# Antibody Fv against a plant cupin protein

The starting design is an antibody Fv modelled on the strands and adjoining loops of an (S)-ureidoglycine aminohydrolase cupin domain-containing protein from Mesangiospermae. All structures and binding changes here are computed, not measured.

Target: MATITMTPPWSSFSMKSSSREHKNSGSCSRLCQSIKAMRIEKPLEELYNVRVERNVSKERLAELGVSKWSVWKTGKCKLPWDWHVDQLVYIEEGEVRVVPEGSERFMRFVAGDLVRYPKWFEADLWFNDFYQERYKFRAYGDD

Starting design: VH: QITLKESGPTLVKPTQTLTLTCTFSGFSLDDDIGIFSWIRQPPGKALEWLASIDDSDKKYYNPSLKSRLTVTKDTSKNQVVLTMTNMDPVDTATYYCARLEFFNFAYWGQGTLVTVSS VL: DIQMTQSPSSLSTSVGDRVTITCRASQDIDIYLAWYQQKPGKAPKLLIYDASKLQSGVASRFSGSGSGTDFTFTISSLQPEDVATYFCQQSYNLLYTFGQGTKLEIK

Computed backbone of the complex, before any changes:
Amino acid sequence: MATITMTPPWSSFSMKSSSREHKNSGSCSRLCQSIKAMRIEKPLEELYNVRVERNVSKERLAELGVSKWSVWKTGKCKLPWDWHVDQLVYIEEGEVRVVPEGSERFMRFVAGDLVRYPKWFEADLWFNDFYQERYKFRAYGDD
Amino acid sequence: QITLKESGPTLVKPTQTLTLTCTFSGFSLDDDIGIFSWIRQPPGKALEWLASIDDSDKKYYNPSLKSRLTVTKDTSKNQVVLTMTNMDPVDTATYYCARLEFFNFAYWGQGTLVTVSS
Amino acid sequence: DIQMTQSPSSLSTSVGDRVTITCRASQDIDIYLAWYQQKPGKAPKLLIYDASKLQSGVASRFSGSGSGTDFTFTISSLQPEDVATYFCQQSYNLLYTFGQGTKLEIK
Repeated sequence: MATITMTPPWSSFSMKSSSREHKNSGSCSRLCQSIKAMRIEKPLEELYNVRVERNVSKERLAELGVSKWSVWKTGKCKLPWDWHVDQLVYIEEGEVRVVPEGSERFMRFVAGDLVRYPKWFEADLWFNDFYQERYKFRAYGDD
Repeated sequence: QITLKESGPTLVKPTQTLTLTCTFSGFSLDDDIGIFSWIRQPPGKALEWLASIDDSDKKYYNPSLKSRLTVTKDTSKNQVVLTMTNMDPVDTATYYCARLEFFNFAYWGQGTLVTVSS
Repeated sequence: DIQMTQSPSSLSTSVGDRVTITCRASQDIDIYLAWYQQKPGKAPKLLIYDASKLQSGVASRFSGSGSGTDFTFTISSLQPEDVATYFCQQSYNLLYTFGQGTKLEIK
């Protein structure tokens, strides 16, 4: 009999970054030939401190003890989420697209990825089909 | 089967506000996790995305037109509504509503031509 | 703003020929590109998403490839019903933009 796995009820929590902005945009309005300079944008992972390791080896998974982590799975859905602690996630099947609060961009994580979502991160998680992950929350004092 | 239908005026005068309604059949907006969008196409020109609204009522606007656009959702009528202010002849286009399936425009309405002239 | 540039602007070829259309993005968009077919007076129809994945119900003669900034759409053997304008669209972010289109005709 499948039971609904109780995840802790996460209260809505709005994380606001410090209001400090670094304004250093050098614009060149001169004749860049017909070759258009590519705009360099920081990866969304870097901007939101979401860490990812791609195509993680079985040896690495064994070191972390991923086989003992909790399992979560879903079908097609959208899940608003608000992290109150760091979470480690290893994706076993499927993909997720993560749209950070306040962003018009997304991150995409797929099977074989190991992701660390930081405390106070807020996002919409989009799942287009079956998705399965293993996860572990980083309790207070863990690193 | 999922269908989308645009309705609203086909002729507006410059400076007037355009209001277009997209009515959905074959599903309920209350139960759908999709993103609903408005796209326009001037005669003989490229498609231009205008606005989107998702199931959580988050709204996204084309930055070049953001000050003129409002998108809303009325789940009781199964409708998404676009309002575009200060219409100009250059805004003459066929206006489509569409539903994204996972960030791609999988379902489209038939489109409605809106002509902006004196 | 991510600009999408298609080549060629128009193409005329024969039934049974292989058709290739390219799309270039103004920045790296990874695989987040879709291809649409639009027949005169009709709304676009989604054919390919995520650069290479075929939409359900779409004929297998249509295919896509590429990543980064350069993408290719192919019809392996042109059929009469494929006369249309073809558009690419980036879905790298939620501020979607489209290519200007490629008009495909039969000689």

Binder residues are marked HC (heavy chain) or LC (light chain), and unmarked residues are the target's. Numbering runs sequentially along each chain and follows no antibody scheme.

HC Phe102 and HC Phe103, in CDR-H3, lie against Arg97 and Trp126. CDR-H1 reaches Lys76, Cys77 and Trp126, while CDR-H2 forms salt bridges with target Lys78, Glu101 and Asp124. The light chain covers Glu104, Arg105, Phe106 and Arg108. Each mutant is made from the running best and compared with it.

## CDR-H1, CDR-H2 and CDR-L1

The first mutant changes HC isoleucine 33 to glutamine and HC isoleucine 35 to threonine. In CDR-H1, the former rests on Lys76 and Cys77, the latter on Trp126. Predicted binding is stronger, and this becomes the running best. In a shifted pose, HC Gln33 hydrogen-bonds to the Lys78 backbone, HC Thr35 only grazes the target, and HC Phe103 gains Val99. An exposed strand backbone may suit a polar partner, though neither change is tested alone.

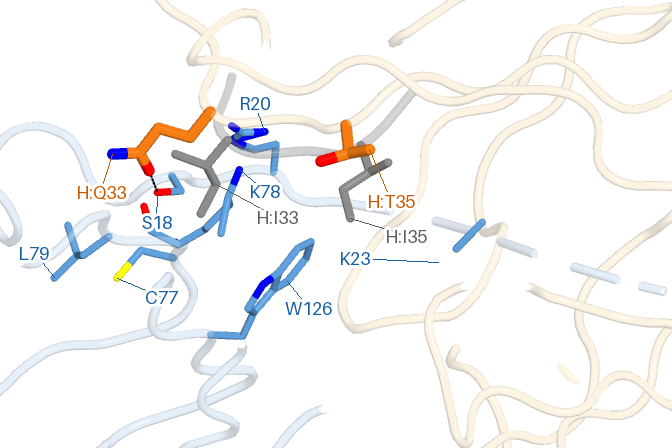
HC isoleucine 33 to glutamine and HC isoleucine 35 to threonine, with old side chains gray, new ones orange, and target Cys77, Lys78 and Trp126 blue. Each close-up shows one of several predicted models, with close polar atoms joined by dashes; a bond that most other predictions lack is treated as absent in the text.

Next come HC aspartate 54 to tryptophan and LC tyrosine 32 to aspartate. HC Asp54 pairs with Lys78 but sits near the like-charged Asp124, and LC Tyr32 lies against Arg97, Phe106 and Arg108. The modelled interaction gets much weaker. No reliable pose emerges, so contacts cannot explain why.

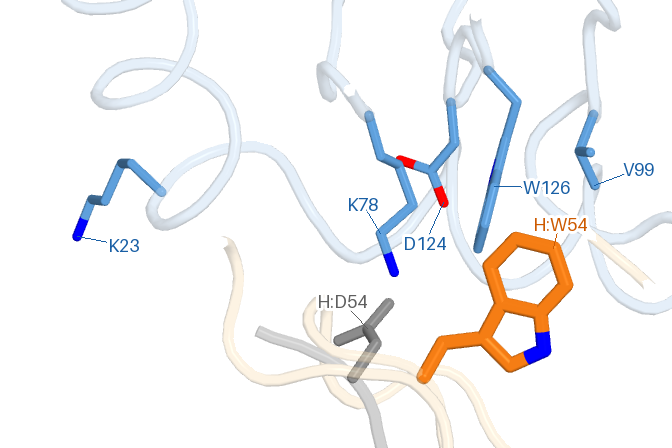
HC aspartate 54 to tryptophan, with Lys78, Val99, Asp124 and Trp126.

## CDR-H3 and its flanks

HC leucine 100 to glutamate, at a position skimming Trp126, is combined with LC tyrosine 32 to aspartate, beside Arg97, Phe106 and Arg108. Predicted binding is weaker. HC Glu100 finds no lasting partner, while LC Asp32 keeps Phe106, forms a salt bridge with Arg108 and loses Arg97. The charge pair may not repay the loss of a broad aromatic ring.

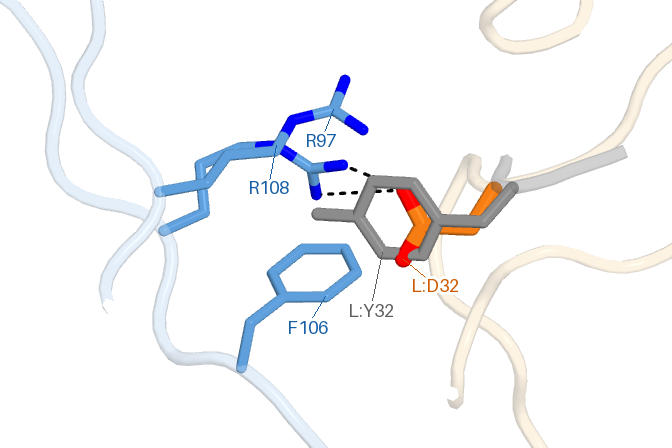
LC tyrosine 32 to aspartate, with Arg97, Phe106 and Arg108.

Another mutant changes HC glutamate 101 to tyrosine, replacing a salt-bridge partner of Lys76, and HC tyrosine 107 to histidine, where there is no steady contact. The result is comparable by the score, and neither is kept. HC Tyr101 lies against Lys76, Cys77 and Trp126 and hydrogen-bonds to the Cys77 and Phe127 backbones, perhaps offsetting the lost bridge. HC His107 stays unengaged.

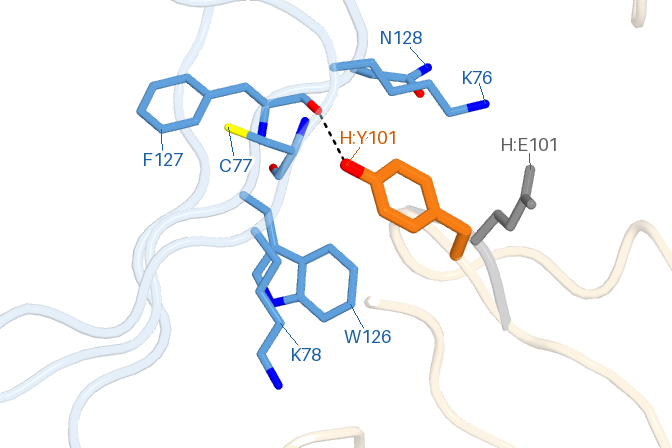
HC glutamate 101 to tyrosine, with Lys76, Cys77, Trp126 and Phe127.

HC serine 56 to leucine accompanies HC phenylalanine 103 to alanine. The serine just brushes Pro80, whereas the phenylalanine sits among Arg97, Val99, Phe106 and Trp126. The pair is expected to reduce affinity sharply. There is no dependable pose, but removing so central a ring is a plausible cause.

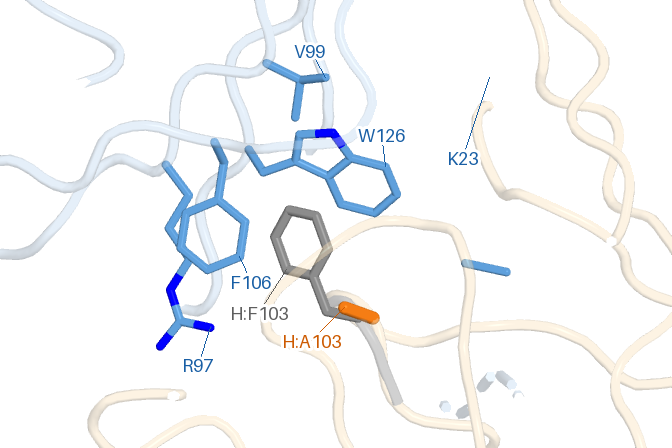
HC phenylalanine 103 to alanine, with Arg97, Val99, Phe106 and Trp126.

## Around Lys78 and Asp124

HC serine 56 to aspartate and HC leucine 100 to asparagine replace residues in marginal contact with Pro80 and Trp126, respectively. This mutant is far inferior by the score. HC Asp56 bridges to Lys78 but approaches Asp124, HC Asn100 holds no steady contact, and HC Phe103 slips off Val99. Lost packing in the shifted pose may contribute.

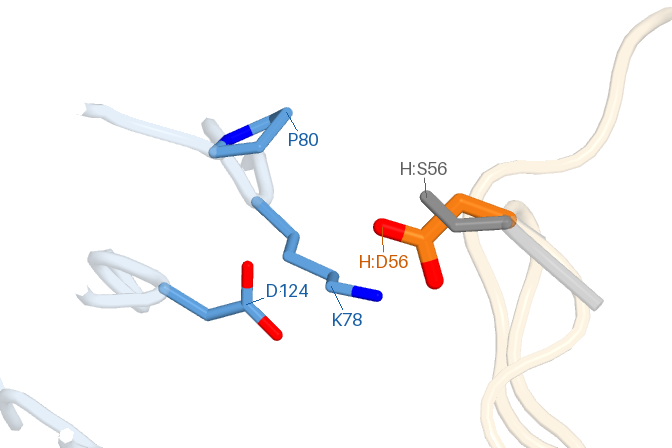
HC serine 56 to aspartate, with Lys78, Pro80 and Asp124.

The next mutant combines HC aspartate 54 to tryptophan, HC serine 56 to aspartate and HC leucine 100 to glutamate. The old aspartate pairs with Lys78, and the other two skim Pro80 and Trp126. The modelled interaction gets stronger, and all three enter the running best. HC Trp54 spreads over Lys78, Val99, Asp124 and Trp126, HC Asp56 bridges to Lys78 and meets Pro80, and HC Glu100 hardly reaches Trp126. Each change has appeared in a losing mutant, so context seems to matter: HC Asp56 may take over the charge pairing that the tryptophan gives up.

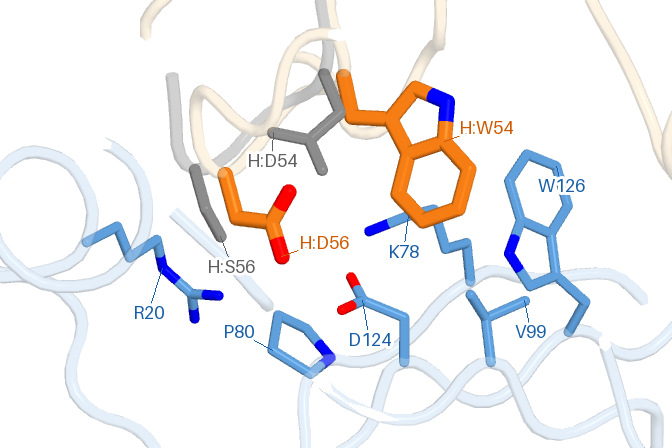
HC aspartate 54 to tryptophan and HC serine 56 to aspartate, with Lys78, Pro80, Val99, Asp124 and Trp126.

HC lysine 58 to glycine is paired with LC tyrosine 32 to phenylalanine. The lysine bridges target Glu101 and Asp124, and the tyrosine contacts Arg97, Phe106 and Arg108. Predicted binding is much weaker. LC Phe32 keeps the same neighbours, but HC Gly58 loses both salt bridges, making it the likelier cause.

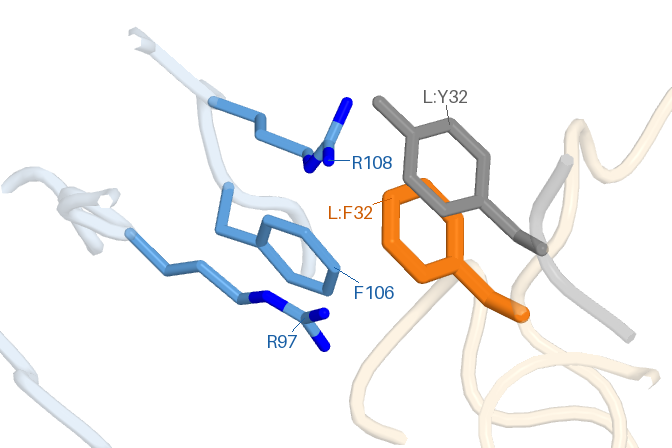
LC tyrosine 32 to phenylalanine, with Arg97, Phe106 and Arg108.

HC lysine 58 to tyrosine and HC phenylalanine 103 to isoleucine alter that same bridging lysine and the ring amid Arg97, Val99, Phe106 and Trp126. Together they are expected to reduce affinity greatly. The pose is uncertain, so lost charge pairing and lost aromatic packing are only possible explanations.

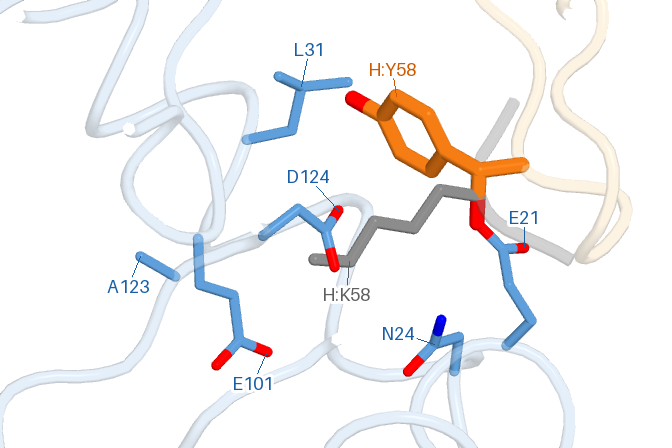
HC lysine 58 to tyrosine, with target Glu101, Ala123 and Asp124.

HC threonine 35 to isoleucine restores the original residue at a position now resting on Trp126, while LC tyrosine 32 to aspartate replaces the ring at Arg97, Phe106 and Arg108. The modelled interaction gets weaker. HC Ile35 retains Trp126, and LC Asp32 again pairs with Arg108 but loses Arg97. Some CDR-H2 packing also goes. All three mutants with this aspartate lose ground, suggesting that the site prefers a ring.

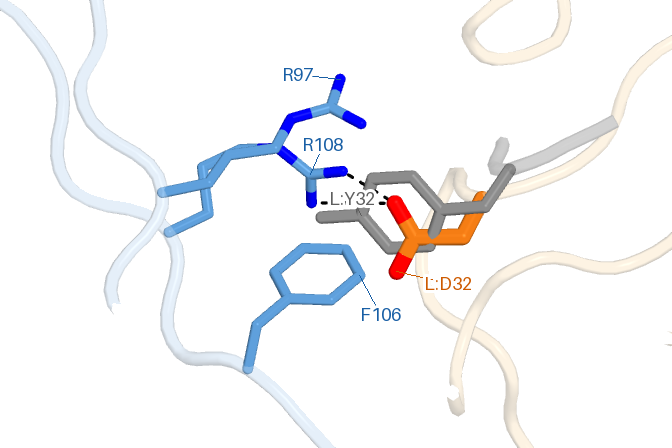
LC tyrosine 32 to aspartate, beside Arg97, Phe106 and Arg108.

HC aspartate 55 to tryptophan comes with HC lysine 59 to serine. The aspartate forms a salt bridge with Lys78, and the lysine has no regular partner. By the score, this mutant is inferior. HC Trp55 lies against Lys78 and Pro80, HC Ser59 remains free, and HC Asp56 loses its own bridge. Packing appears a poor substitute for two charge pairs with Lys78.

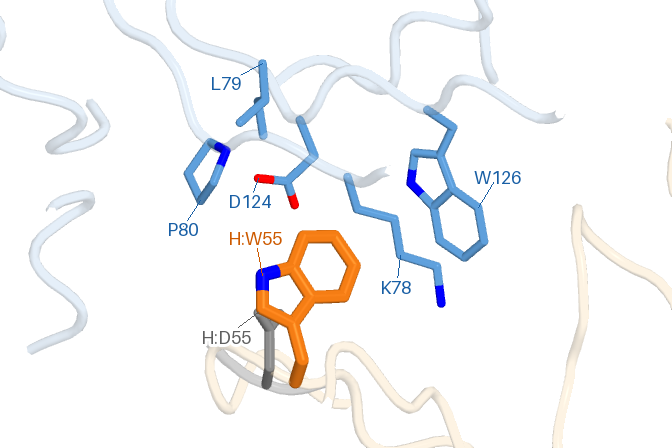
HC aspartate 55 to tryptophan, with Lys78, Pro80 and Asp124.

HC glutamine 33 to histidine changes a residue that now only grazes Lys78, and HC tryptophan 54 to tyrosine changes the ring spanning Lys78, Val99, Asp124 and Trp126. Predicted binding is weaker. HC His33 makes no stable contact, and HC Tyr54 keeps only Trp126. The smaller ring probably cannot cover the whole patch.

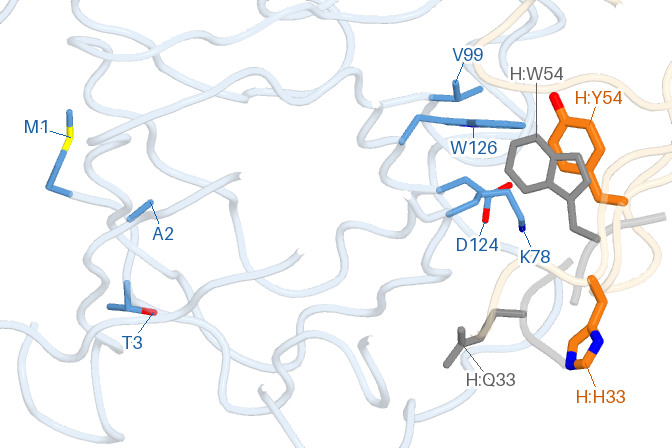
HC tryptophan 54 to tyrosine and HC glutamine 33 to histidine, with Lys78, Val99, Asp124 and Trp126.

## CDR-L3 and the CDR-H3 tip

LC serine 91 to phenylalanine and LC asparagine 93 to threonine both fall in CDR-L3. The serine lightly touches Phe106, and the asparagine skims Glu104 and Arg105. The pair is expected to enhance affinity and joins the running best. LC Phe91 settles against Phe106, while LC Thr93 stays peripheral. As the pose shifts, LC Tyr92 hydrogen-bonds to Arg105 and LC Leu94 reaches Val99, though LC Tyr32 leaves Arg97. Ring-to-ring packing is a likely contributor, but the changes are not separated.

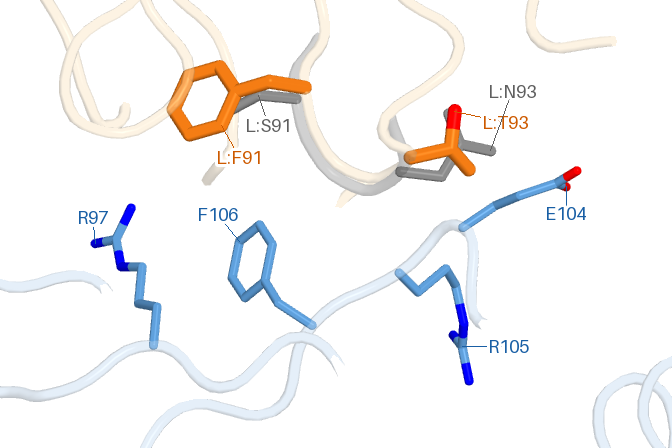
LC serine 91 to phenylalanine and LC asparagine 93 to threonine, with Glu104, Arg105 and Phe106.

Next are HC phenylalanine 102 to leucine and HC phenylalanine 103 to valine. Both rings contact Arg97 and Trp126; the first adds Glu95, Phe127 and Asn128, the second Val99 and Phe106. The modelled interaction gets far weaker. HC Leu102 touches Lys78, Trp126 and Asn128, and HC Val103 only Trp126. Hydrophobicity alone seems insufficient, perhaps because flat rings fit better against Arg97.

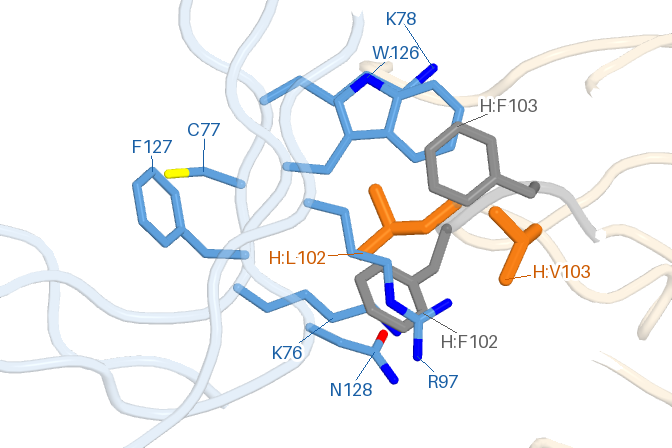
HC phenylalanine 102 to leucine and HC phenylalanine 103 to valine, with Arg97, Trp126 and Asn128.

HC phenylalanine 102 to glutamine replaces the ring reaching from Glu95 and Arg97 to Asn128, and LC tyrosine 92 to valine replaces a hydrogen-bond partner of Arg105. The mutant is markedly inferior by the score. HC Gln102 keeps Trp126 and Asn128 and hydrogen-bonds to the Phe127 backbone, but loses Glu95 and Arg97. LC Val92 merely brushes Phe106. Lost contact with both arginines probably outweighs the new bond.

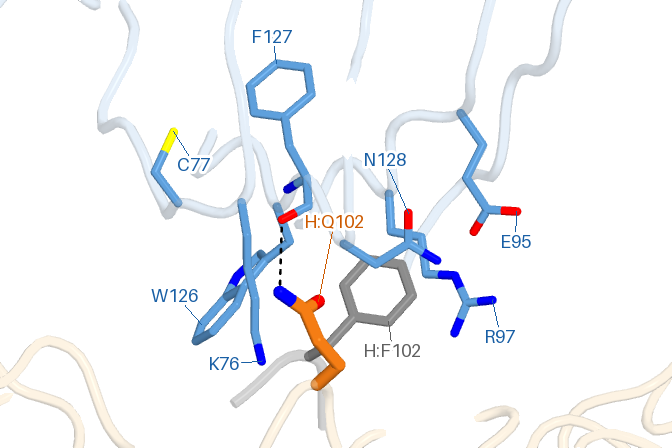
HC phenylalanine 102 to glutamine, with Arg97, Trp126, Phe127 and Asn128.

Another mutant carries HC aspartate 32 to glutamate, HC lysine 58 to tyrosine and LC tyrosine 92 to aspartate. HC Asp32 has no steady partner, HC Lys58 pairs with target Glu101 and Asp124, and LC Tyr92 holds Arg105. Predicted binding is far weaker. HC Glu32 stays unengaged, and the other two make only glancing contacts. The lost salt bridges and Arg105 contact could both matter.

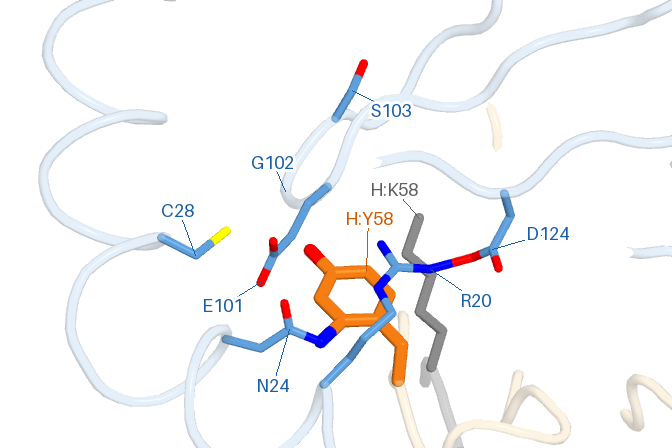
HC lysine 58 to tyrosine, with target Arg20, Glu101, Gly102 and Asp124.

HC aspartate 32 to tyrosine is combined with HC glutamate 101 to aspartate and HC phenylalanine 102 to leucine. The first position lacks steady contact, the second pairs with Lys76, and the third spans Glu95, Arg97 and Trp126 through Asn128. These changes are expected to reduce affinity. HC Tyr32 finds no partner, HC Asp101 keeps the bridge but not the packing, and HC Leu102 loses Glu95 and Phe127. The two shorter side chains likely fit more loosely.

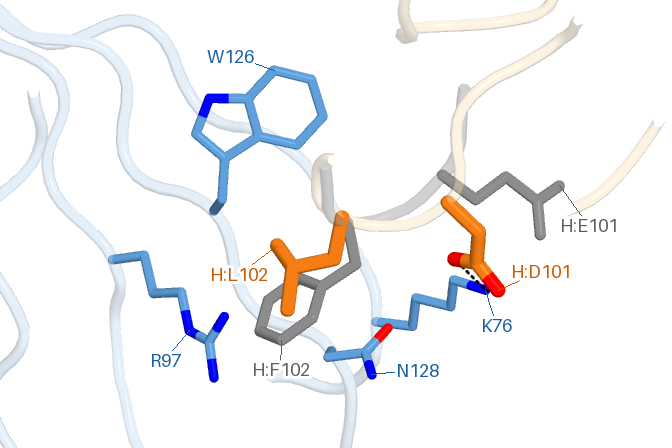
HC phenylalanine 102 to leucine and HC glutamate 101 to aspartate, with Lys76, Arg97, Trp126 and Asn128.

## The whole interface

The best design overall is far superior to the start by the score, and its interface is confidently predicted. It carries HC Gln33, HC Thr35, HC Trp54, HC Asp56, HC Glu100, LC Phe91 and LC Thr93.

Final design: VH: QITLKESGPTLVKPTQTLTLTCTFSGFSLDDDQGTFSWIRQPPGKALEWLASIWDDDKKYYNPSLKSRLTVTKDTSKNQVVLTMTNMDPVDTATYYCAREEFFNFAYWGQGTLVTVSS VL: DIQMTQSPSSLSTSVGDRVTITCRASQDIDIYLAWYQQKPGKAPKLLIYDASKLQSGVASRFSGSGSGTDFTFTISSLQPEDVATYFCQQFYTLLYTFGQGTKLEIK

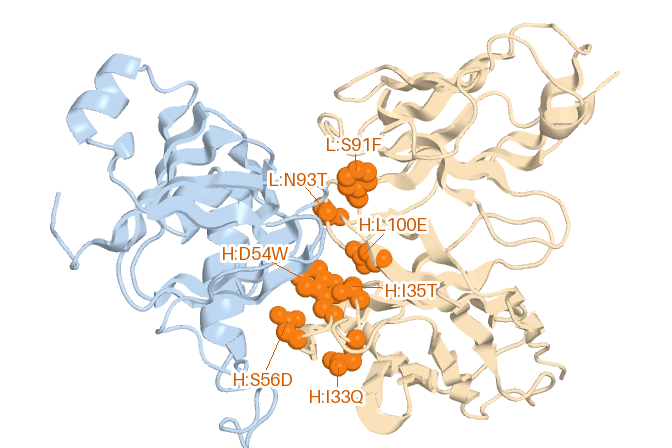
The final complex, with the target pale blue, the binder pale orange and side chains that differ from the start as orange spheres.

The predictions favor an aromatic core over target Arg97, Val99, Phe106 and Trp126, built from HC Trp54, HC Phe102, HC Phe103 and LC Phe91, with LC Tyr32 and LC Tyr92 against Arg108 and Arg105. Around it they favor complementary charges: HC Asp55 and HC Asp56 for Lys78, and HC Lys58 for target Glu101 and Asp124. Facing Lys76, HC position 101 appears to accept glutamate or tyrosine.

Because the changes come in combinations, these preferences are inferred. The predictions argue against shrinking the core rings, removing HC Lys58, replacing either of those LC tyrosines with aspartate, or adding bulk to CDR-H2 that leaves Lys78 without an acidic partner.